# Reading a nanobody interface through its side chains

The starting design was a nanobody modelled against a mostly helical face of a reverse transcriptase RNase H-like domain-containing protein. All structures and binding effects described here were computed, and none were measured.

Target sequence: MSSPVLIAPDFEKQFKLAVDASDNGIGAVLLQADEHGVDHPVCYYSKKFDKHQKNYSTIEKETLALILGLQHFDVYLGTTSFPITVYTDHNPLTFLSKMKNKNQRLMRWSLFLQSYNVDIKHIKGEDNVVPDSLSRI

Starting nanobody: QLQLQESGPGLVKPSETLSLTCTVSGGSIGADYFAWGWIRQPPGKGLEWIGHILYDVGTLYEPSLENRVTISVDTSKNQFSLKLSSVTAADTAVYYCARFTRGRKVDHRGQGTLVTVSS

Predicted complex (target, then binder):
Amino acid sequence: MSSPVLIAPDFEKQFKLAVDASDNGIGAVLLQADEHGVDHPVCYYSKKFDKHQKNYSTIEKETLALILGLQHFDVYLGTTSFPITVYTDHNPLTFLSKMKNKNQRLMRWSLFLQSYNVDIKHIKGEDNVVPDSLSRI
Amino acid sequence: QLQLQESGPGLVKPSETLSLTCTVSGGSIGADYFAWGWIRQPPGKGLEWIGHILYDVGTLYEPSLENRVTISVDTSKNQFSLKLSSVTAADTAVYYCARFTRGRKVDHRGQGTLVTVSS
């Protein structure tokens, strides 16, 4: 596979973030659409889980992928006035709304995500190829 | 009221490790969603972000420092720390511990501590 060509960030346009997790790590890609509505990568990110994170449930790992992606790209995503479209296989906001009172970690994750204006779009895992591949490195 | 206080040696020899601790009072590192970390101001220059930690999530470091920097948290003491290895004179600066909101904005910081790297 050839590598996609990265584009320079445009702070006057919406950013999108696609995330995914594997058993061993997360992958994320920061995206912006061109004039035809086609998404192009701005930057890639991957990170391996530590020993504790490897033992998290699948939905916790997917939630952590979003949190790590937001943290990593915070220079872009923390300064934008636009909603952030997030492509993910699971809805971490629904999970956290049900589980945040379970422990302090989940409460912190919920509060962190609430500080961003995110718009979650569900995408099937089979269609989330780039972040999935990054999560396995 | 939230207060951050730096502590550590003011003089470090070249090639050694700079080690600072920030003690947090009037708030709890483990109880909120803020990031905690360090900035510095070299003599005659602007502020430089070093890195921060979001507790239970992970760290993010300035790429040029990433190989030399470690930030960690001790929630039992309500402290977080900076270790910067292999220092040179270029690492001489006033170091501030800080709490960060989104976009790497500082909402609270300590008074700062001068660290001089000198033979």
């Amino acid at each position: 596979m050839s590598s996609p060509v990265l584009i320079a960030p445009d702070f006057e346009k919406q950013f999108k973030l696609a995330v995914d997790a594997s058993d061993n790590g997360i992958g994320a890609v920061l995206l912006q659409a061109d004039e035809h509505g086609v998404d192009h990568p701005v930057c890639y990110y991957s990170k391996k889980f530590d020993k504790h994170q490897k033992n998290y449930s699948t939905i916790e790992k997917e939630t952590l992928a979003l949190i790590l992606g937001l943290q990593h790209f915070d220079v872009y995503l923390g300064t934008t006035s636009f909603p952030i479209t997030v492509y993910t296989d699971h809805n971490p906001l629904t999970f956290l709304s049900k589980m945040k009172n379970k422990n302090q970690r989940l409460m912190r994750w919920s509060l962190f995500l609430q500080s961003y204006n995110v718009d979650i779009k569900h995408i099937k895992g089979e269609d989330n190829v780039v972040p999935d591949s990054l999560s396995r490195i | 009221q939230l207060q951050l206080q730096e502590s550590g040696p003011g003089l470090v020899k070249p090639s050694e490790t700079l080690s600072l601790t920030c003690t947090v009072s009037g708030g709890s590192i483990g109880a909120d969603y803020f990031a905690w970390g360090w900035i510095r101001q070299p003599p005659g220059k602007g502020l430089e972000w070093i890195g921060h930690i979001l507790y239970d999530v992970g760290t993010l470091y300035e790429p040029s420092l990433e190989n030399r920097v470690t930030i960690s948290v001790d929630t039992s003491k309500n402290q977080f720390s900076l270790k910067l290895s292999s220092v040179t004179a270029a690492d001489t600066a006033v170091y501030y511990c800080a709490r960060f909101t989104r976009g790497r904005k500082v909402d609270h910081r300590g008074q700062g501590t001068l660290v001089t790297v000198s033979s």

Numbering runs sequentially along each chain, without an antibody scheme. In the nanobody's CDR1 loop, Tyr33 lay against target Leu111 and Phe112. In CDR2, Val57 nestled among target Leu64, Ile67, Leu68 and Trp109, while Asp56 formed a salt bridge with target Arg108. CDR3 reached target Asp74, Val75, Gly78 and Ser115. Every substitution was in the nanobody, and each mutant was built on the running best and compared with it.

1. The first mutant changed Tyr55 to Val in CDR2, removing a ring that rested on target Arg108. Predicted affinity rose sharply, and this became the running best. Valine only grazed target Arg108 and Trp109, but neighbouring binder Asp56 gained a salt bridge to target Arg105 and backbone hydrogen bonds to target Gln53 and Tyr56. The smaller residue probably let the loop settle, outweighing a lost hydrogen bond between binder Gly58 and target Gln71.

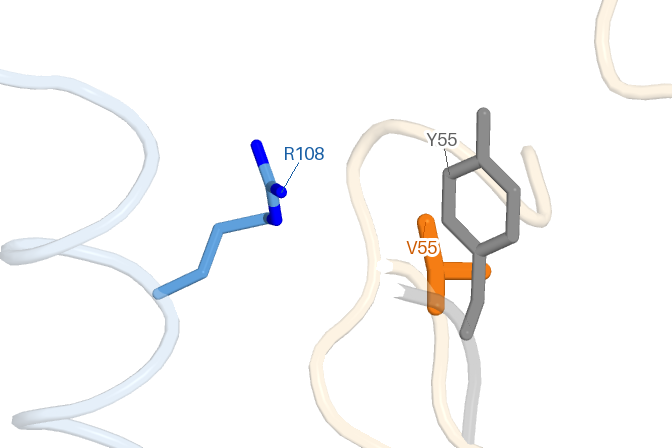
Tyr55 to Val beside target Arg108, with the old side chain in gray, the new one in orange and the target in blue. Here and below, any dashes link polar atoms that lie close in one sampled model; only those that persist from model to model count as bonds in the text.

2. Tyr33 to Met in CDR1 came with Leu54 to Arg in CDR2. The tyrosine now touched target Arg108, Leu111 and Phe112, and the leucine also met Phe112. This mutant was predicted to bind far more weakly and had no reliable placement on the target. A charge beside that hydrophobic patch may have been costly, though neither substitution was tested alone.

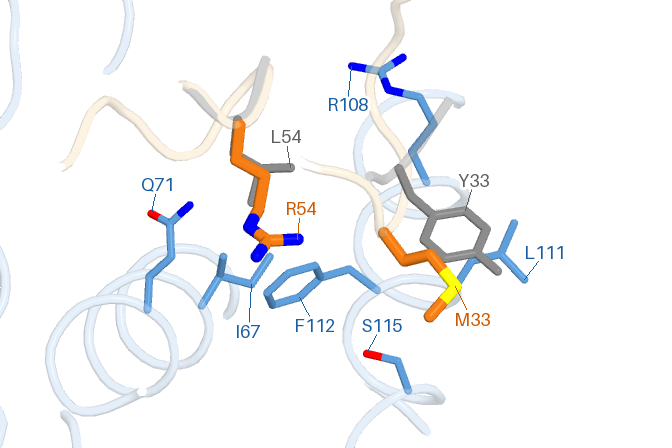
Tyr33 to Met and Leu54 to Arg, overlaid on the earlier pose near target Arg108, Leu111 and Phe112.

3. Changing Tyr33 to Phe removed only the hydroxyl from the ring lying against target Arg108, Leu111 and Phe112. The substitution was expected to reduce affinity. Phenylalanine kept both hydrophobic partners but lost Arg108, suggesting that contact with the arginine was part of this position's value.

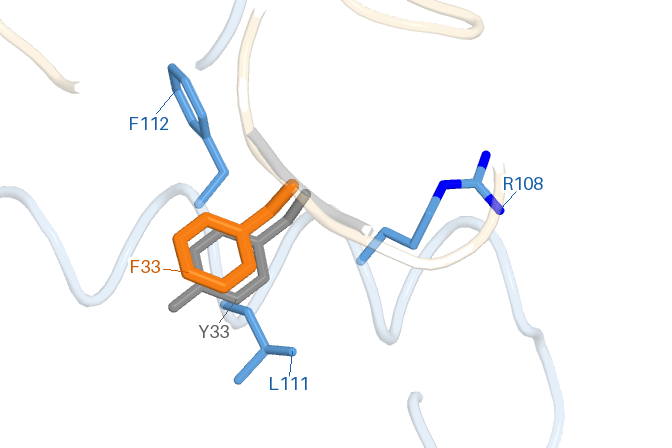
Tyr33 to Phe with target Arg108, Leu111 and Phe112.

4. In CDR3, Arg102 to Pro replaced a residue that hydrogen-bonded to the backbone of target Gly78 and Ser115 and leaned on Gly78 and Tyr116. Predicted affinity fell. Proline sat against target Phe112 and Ser115, but it has no hydrogen-bond donor, and its packing apparently could not make up for the missing bonds.

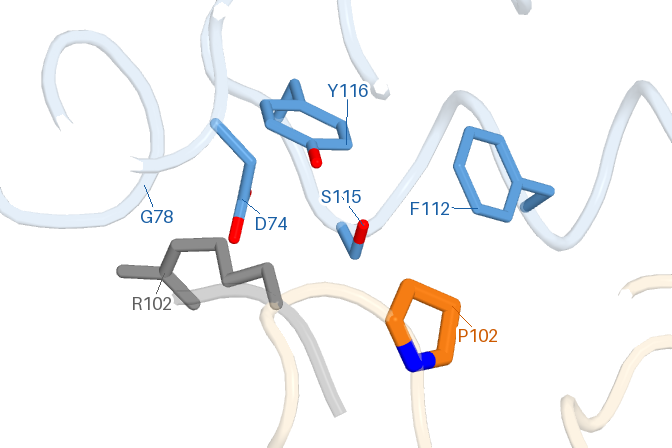
Arg102 to Pro among target Gly78, Phe112, Ser115 and Tyr116.

5. This mutant combined Gly30 to Asn in CDR1 with Val57 to Tyr in CDR2. The glycine brushed target Arg108, while the valine sat among target Leu64, Ile67, Leu68 and Trp109 and made a backbone hydrogen bond to Gln53. The pair was predicted to destabilize the complex severely, leaving its arrangement uncertain. Tyrosine may have been too large for the valine's niche, although the asparagine could also have contributed.

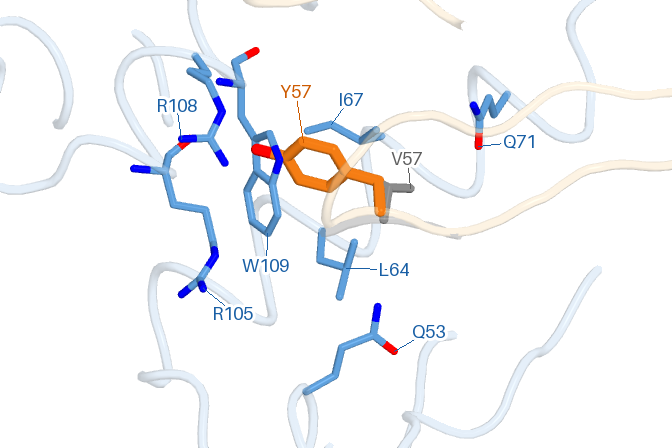
Val57 to Tyr, overlaid on the earlier pose near target Gln53, Leu64, Ile67 and Trp109.

6. Adjacent CDR1 residues changed together, Asp32 to Gln and Tyr33 to Met. The aspartate lightly touched target Arg108, and the tyrosine covered target Arg108, Leu111 and Phe112. Predicted affinity dropped steeply, with no dependable model of the new contacts. Both mutants carrying Met33 had now fared poorly, but their accompanying substitutions prevented a verdict on methionine itself.

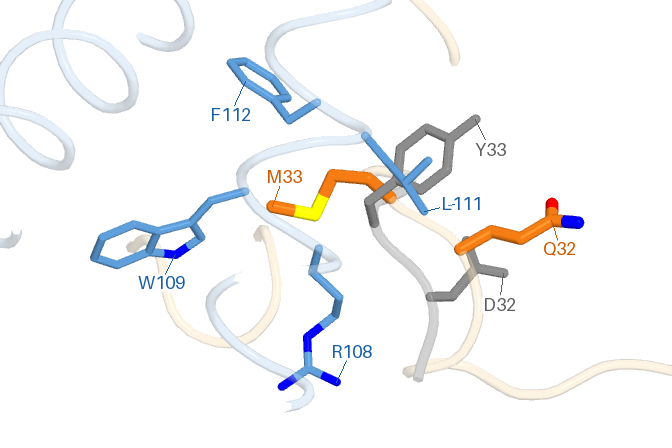
Asp32 to Gln and Tyr33 to Met near target Arg108, Leu111 and Phe112.

7. Val55 to Lys and Gly58 to Arg altered CDR2, where the valine skimmed target Arg108 and Trp109 and the glycine just reached target Gln71. Together they were expected to reduce affinity greatly. No clear binding geometry emerged. The long side chains may have crowded the loop, or their positive charges may have been unwelcome near target Arg105 and Arg108.

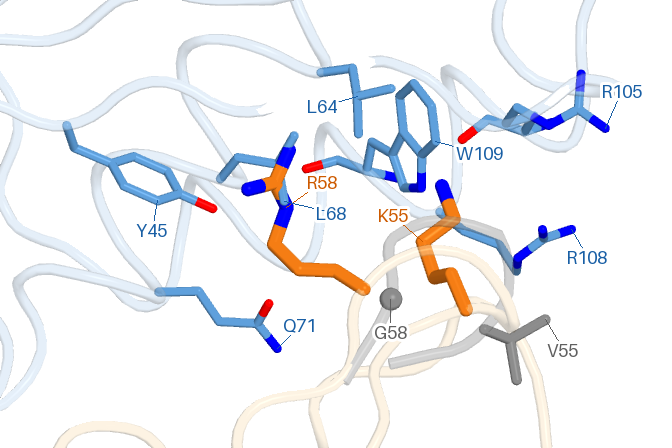
Val55 to Lys and Gly58 to Arg, overlaid on the earlier pose near target Gln71, Arg105, Arg108 and Trp109.

8. Asp56 to Leu exchanged a CDR2 carboxylate for a hydrocarbon of similar size. The aspartate had salt bridges to target Arg105 and Arg108, backbone hydrogen bonds to target Gln53 and Tyr56, and packing against Arg105 and Trp109. The mutant was predicted to bind much more weakly and could not be placed with confidence. Leucine cannot pair with either arginine, so lost charge complementarity was the likely cause.

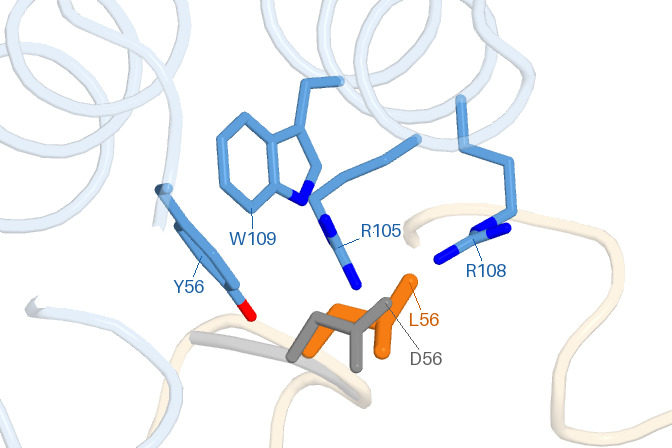
Asp56 to Leu, overlaid on the earlier pose with target Tyr56, Arg105, Arg108 and Trp109.

9. Further along CDR2, Leu60 to Asn replaced a side chain resting on target Gln71. This substitution was predicted to stabilize the complex, and it joined Val55 in the running best. Asparagine kept that contact, and binder His52 gained a hydrogen bond to the same glutamine. A polar neighbour may have suited the glutamine's amide and helped it line up with the histidine.

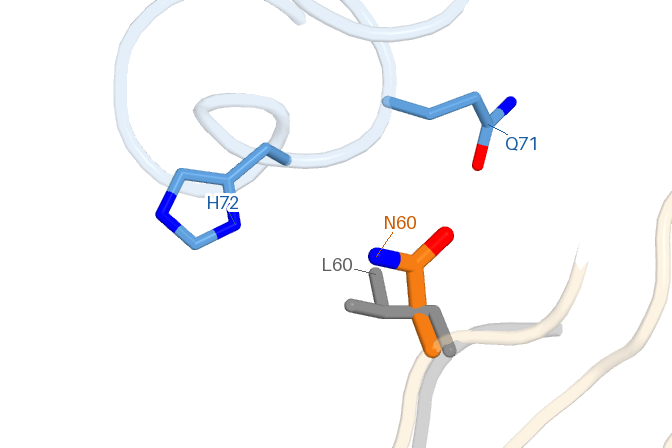
Leu60 to Asn beside target Gln71 and His72.

10. Gly30 to Trp added a large ring at a CDR1 position whose backbone now hydrogen-bonded to target Arg108. Predicted affinity declined. Tryptophan preserved the bond and lay against the arginine, but binder Tyr33 lost its own contact there. The new ring may simply have displaced a more useful interaction.

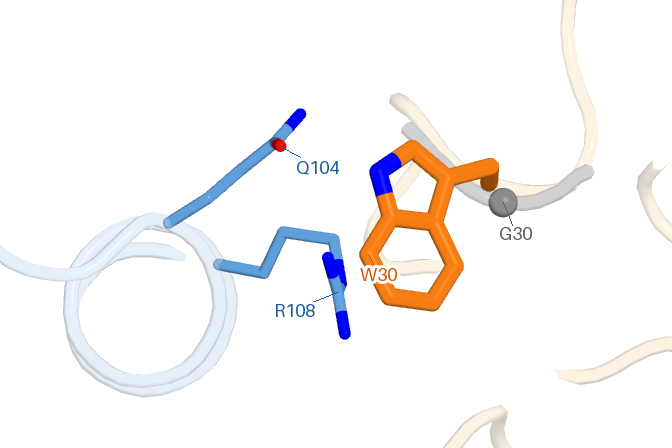
Gly30 to Trp near target Gln104 and Arg108.

11. Gly30 to Asp put a negative charge at the same position, beside the backbone hydrogen bond to target Arg108. The mutant was predicted to bind far more weakly. Yet the bond survived, aspartate added a salt bridge to that arginine, and binder Arg104 gained contact with target Val75. These contacts did not explain the result, though the loop may have needed glycine's backbone freedom.

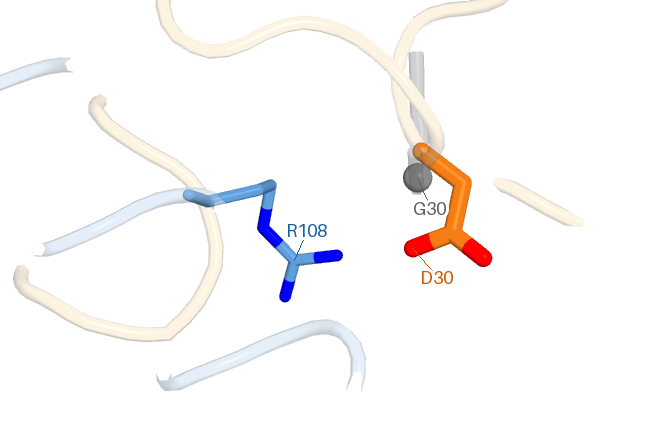
Gly30 to Asp beside target Arg108.

12. Gly30 to His was paired with Tyr33 to Arg, changing both the residue bonded through its backbone to target Arg108 and the ring spanning target Arg108, Leu111 and Phe112. A large fall in predicted affinity followed, and the bound arrangement was unresolved. Repulsion between arginines was one plausible cause, and loss of the glycine was another.

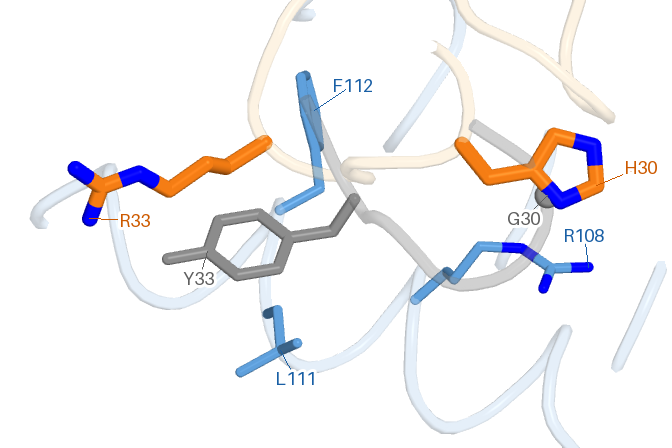
Gly30 to His and Tyr33 to Arg with target Arg108, Leu111 and Phe112.

13. Arg102 to Trp replaced the CDR3 side chain that bonded to the backbone of target Gly78 and Ser115 and touched Tyr116. It was predicted to destabilize the complex greatly, and no trustworthy placement was found. As with proline, the likely problem was losing arginine's flexible reach and multiple hydrogen-bond donors, which a rigid indole cannot reproduce.

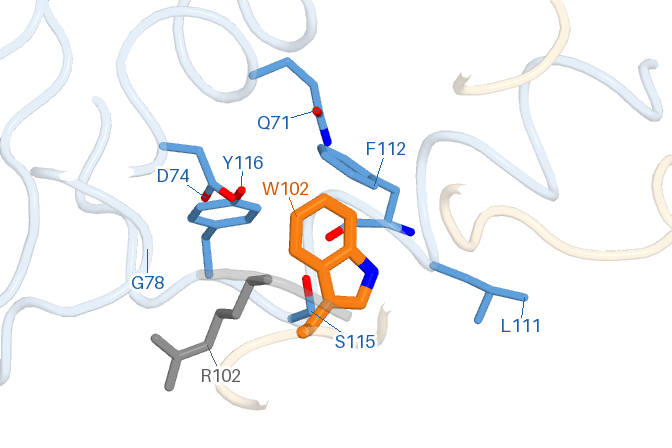
Arg102 to Trp, overlaid on the earlier pose near target Gly78, Phe112, Ser115 and Tyr116.

14. Asp32 to Tyr in CDR1 accompanied Arg104 to Ser in CDR3. The aspartate made glancing contact with target Arg108, and the binder's arginine had a backbone hydrogen bond to target Asp74. The combination was expected to reduce affinity sharply. Its contacts could not be modelled reliably, and the modest old ones offered no clear explanation or way to divide the blame.

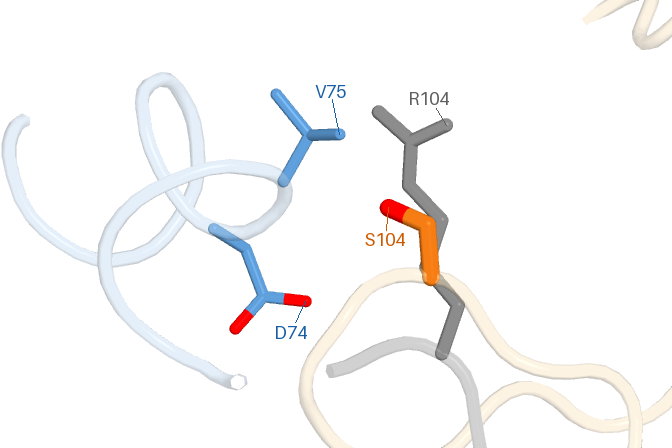
Arg104 to Ser beside target Asp74 and Val75.

15. Within CDR1, Tyr33 to Pro came with Ala35 to Leu. The tyrosine lay across target Arg108, Leu111 and Phe112, whereas the alanine had no consistent target contact. This mutant was predicted to bind more tightly and became the running best, retaining Val55 and Asn60. Proline kept the tyrosine's partners, and leucine reached target Gln71 and Phe112. Binder Val55 gained packing on target Arg108 and a backbone hydrogen bond to target Trp109, which binder Asp56 also packed against. Meanwhile, target Gln71 lost its hydrogen bond with binder His52 and its packing with binder Leu54. Proline may have shaped the loop while leucine filled a gap, but neither could be credited separately.

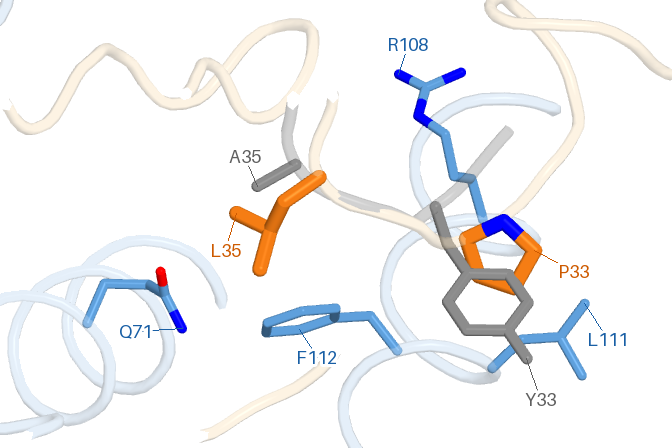
Tyr33 to Pro and Ala35 to Leu with target Gln71, Arg108, Leu111 and Phe112.

16. Val55 to Trp was combined with Arg102 to His. The valine had its packing on target Arg108 and backbone bond to Trp109, while the binder's arginine bridged the backbone of target Gly78 and Ser115. Predicted affinity fell steeply. Tryptophan made only faint contacts, and binder Asp56 lost its bond to target Tyr56 and its packing on target Arg105 and Trp109. Histidine touched target Gly78, Phe112 and Tyr116 but hydrogen-bonded only to Ser115. Both extra bulk in CDR2 and shorter reach in CDR3 may have contributed.

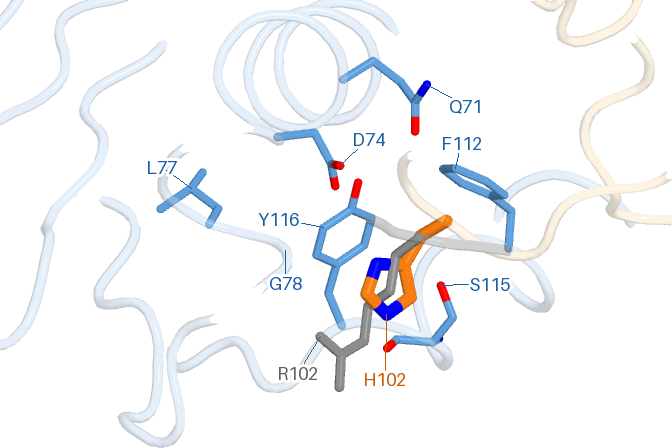
Arg102 to His among target Gly78, Phe112, Ser115 and Tyr116.

17. Asn60 to Glu lengthened and charged a CDR2 side chain that by now only brushed target Gln71. The mutant was predicted to bind more weakly. Glutamate made marginal contact with target Gln71 and His72, which explained little, though a charge without a firm partner may have been a liability.

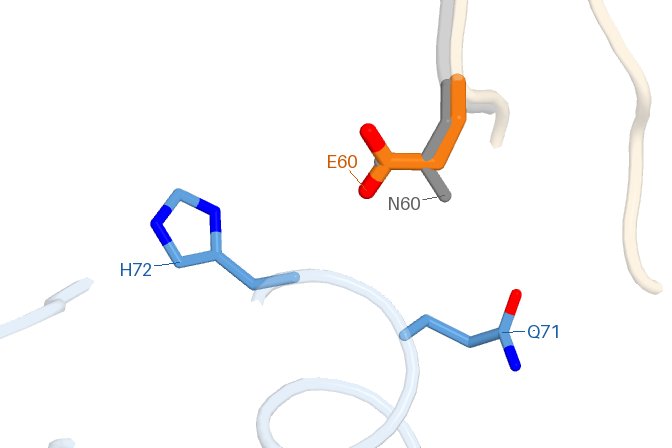
Asn60 to Glu near target Gln71 and His72.

The best design overall was mutant 15, carrying Tyr33 to Pro, Ala35 to Leu, Tyr55 to Val and Leu60 to Asn. It was predicted to bind far more tightly than the start, with a confidently modelled interface.

Final nanobody: QLQLQESGPGLVKPSETLSLTCTVSGGSIGADPFLWGWIRQPPGKGLEWIGHILVDVGTNYEPSLENRVTISVDTSKNQFSLKLSSVTAADTAVYYCARFTRGRKVDHRGQGTLVTVSS

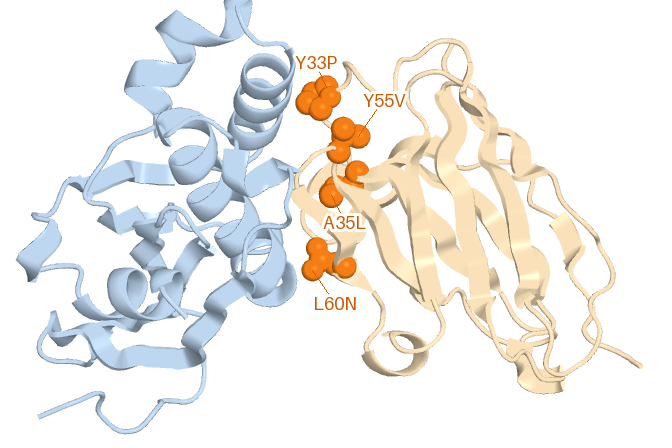
The whole final complex, with the target in pale blue, the binder in pale orange and side chains that differ from the start as orange spheres.

Against this target, the predictions favored a CDR2 that matched both charge and shape. Binder Asp56 supplied a carboxylate for target Arg105 and Arg108, while binder Val57 offered a compact hydrophobic group to target Leu64, Ile67, Leu68 and Trp109. Nearby in the binder, small valine was preferred to tyrosine at position 55, and neutral, polar asparagine did best among the residues tried at 60.

Around target Leu111 and Phe112, the models favored nonpolar packing from binder Leu54 and the Pro33 and Leu35 pair, with position 33 also keeping contact with target Arg108. They preferred glycine at binder position 30 and arginine at 102, where it could hydrogen-bond to the backbone of target Gly78 and Ser115.

The clearest things to avoid in the binder were removing the charge of Asp56, replacing Arg102 and adding a side chain at Gly30, even one that gained a contact. Bulk at 57 and positive charge at 33, 54, 55 or 58 also looked unfavorable in the predictions, although that evidence came only from paired substitutions.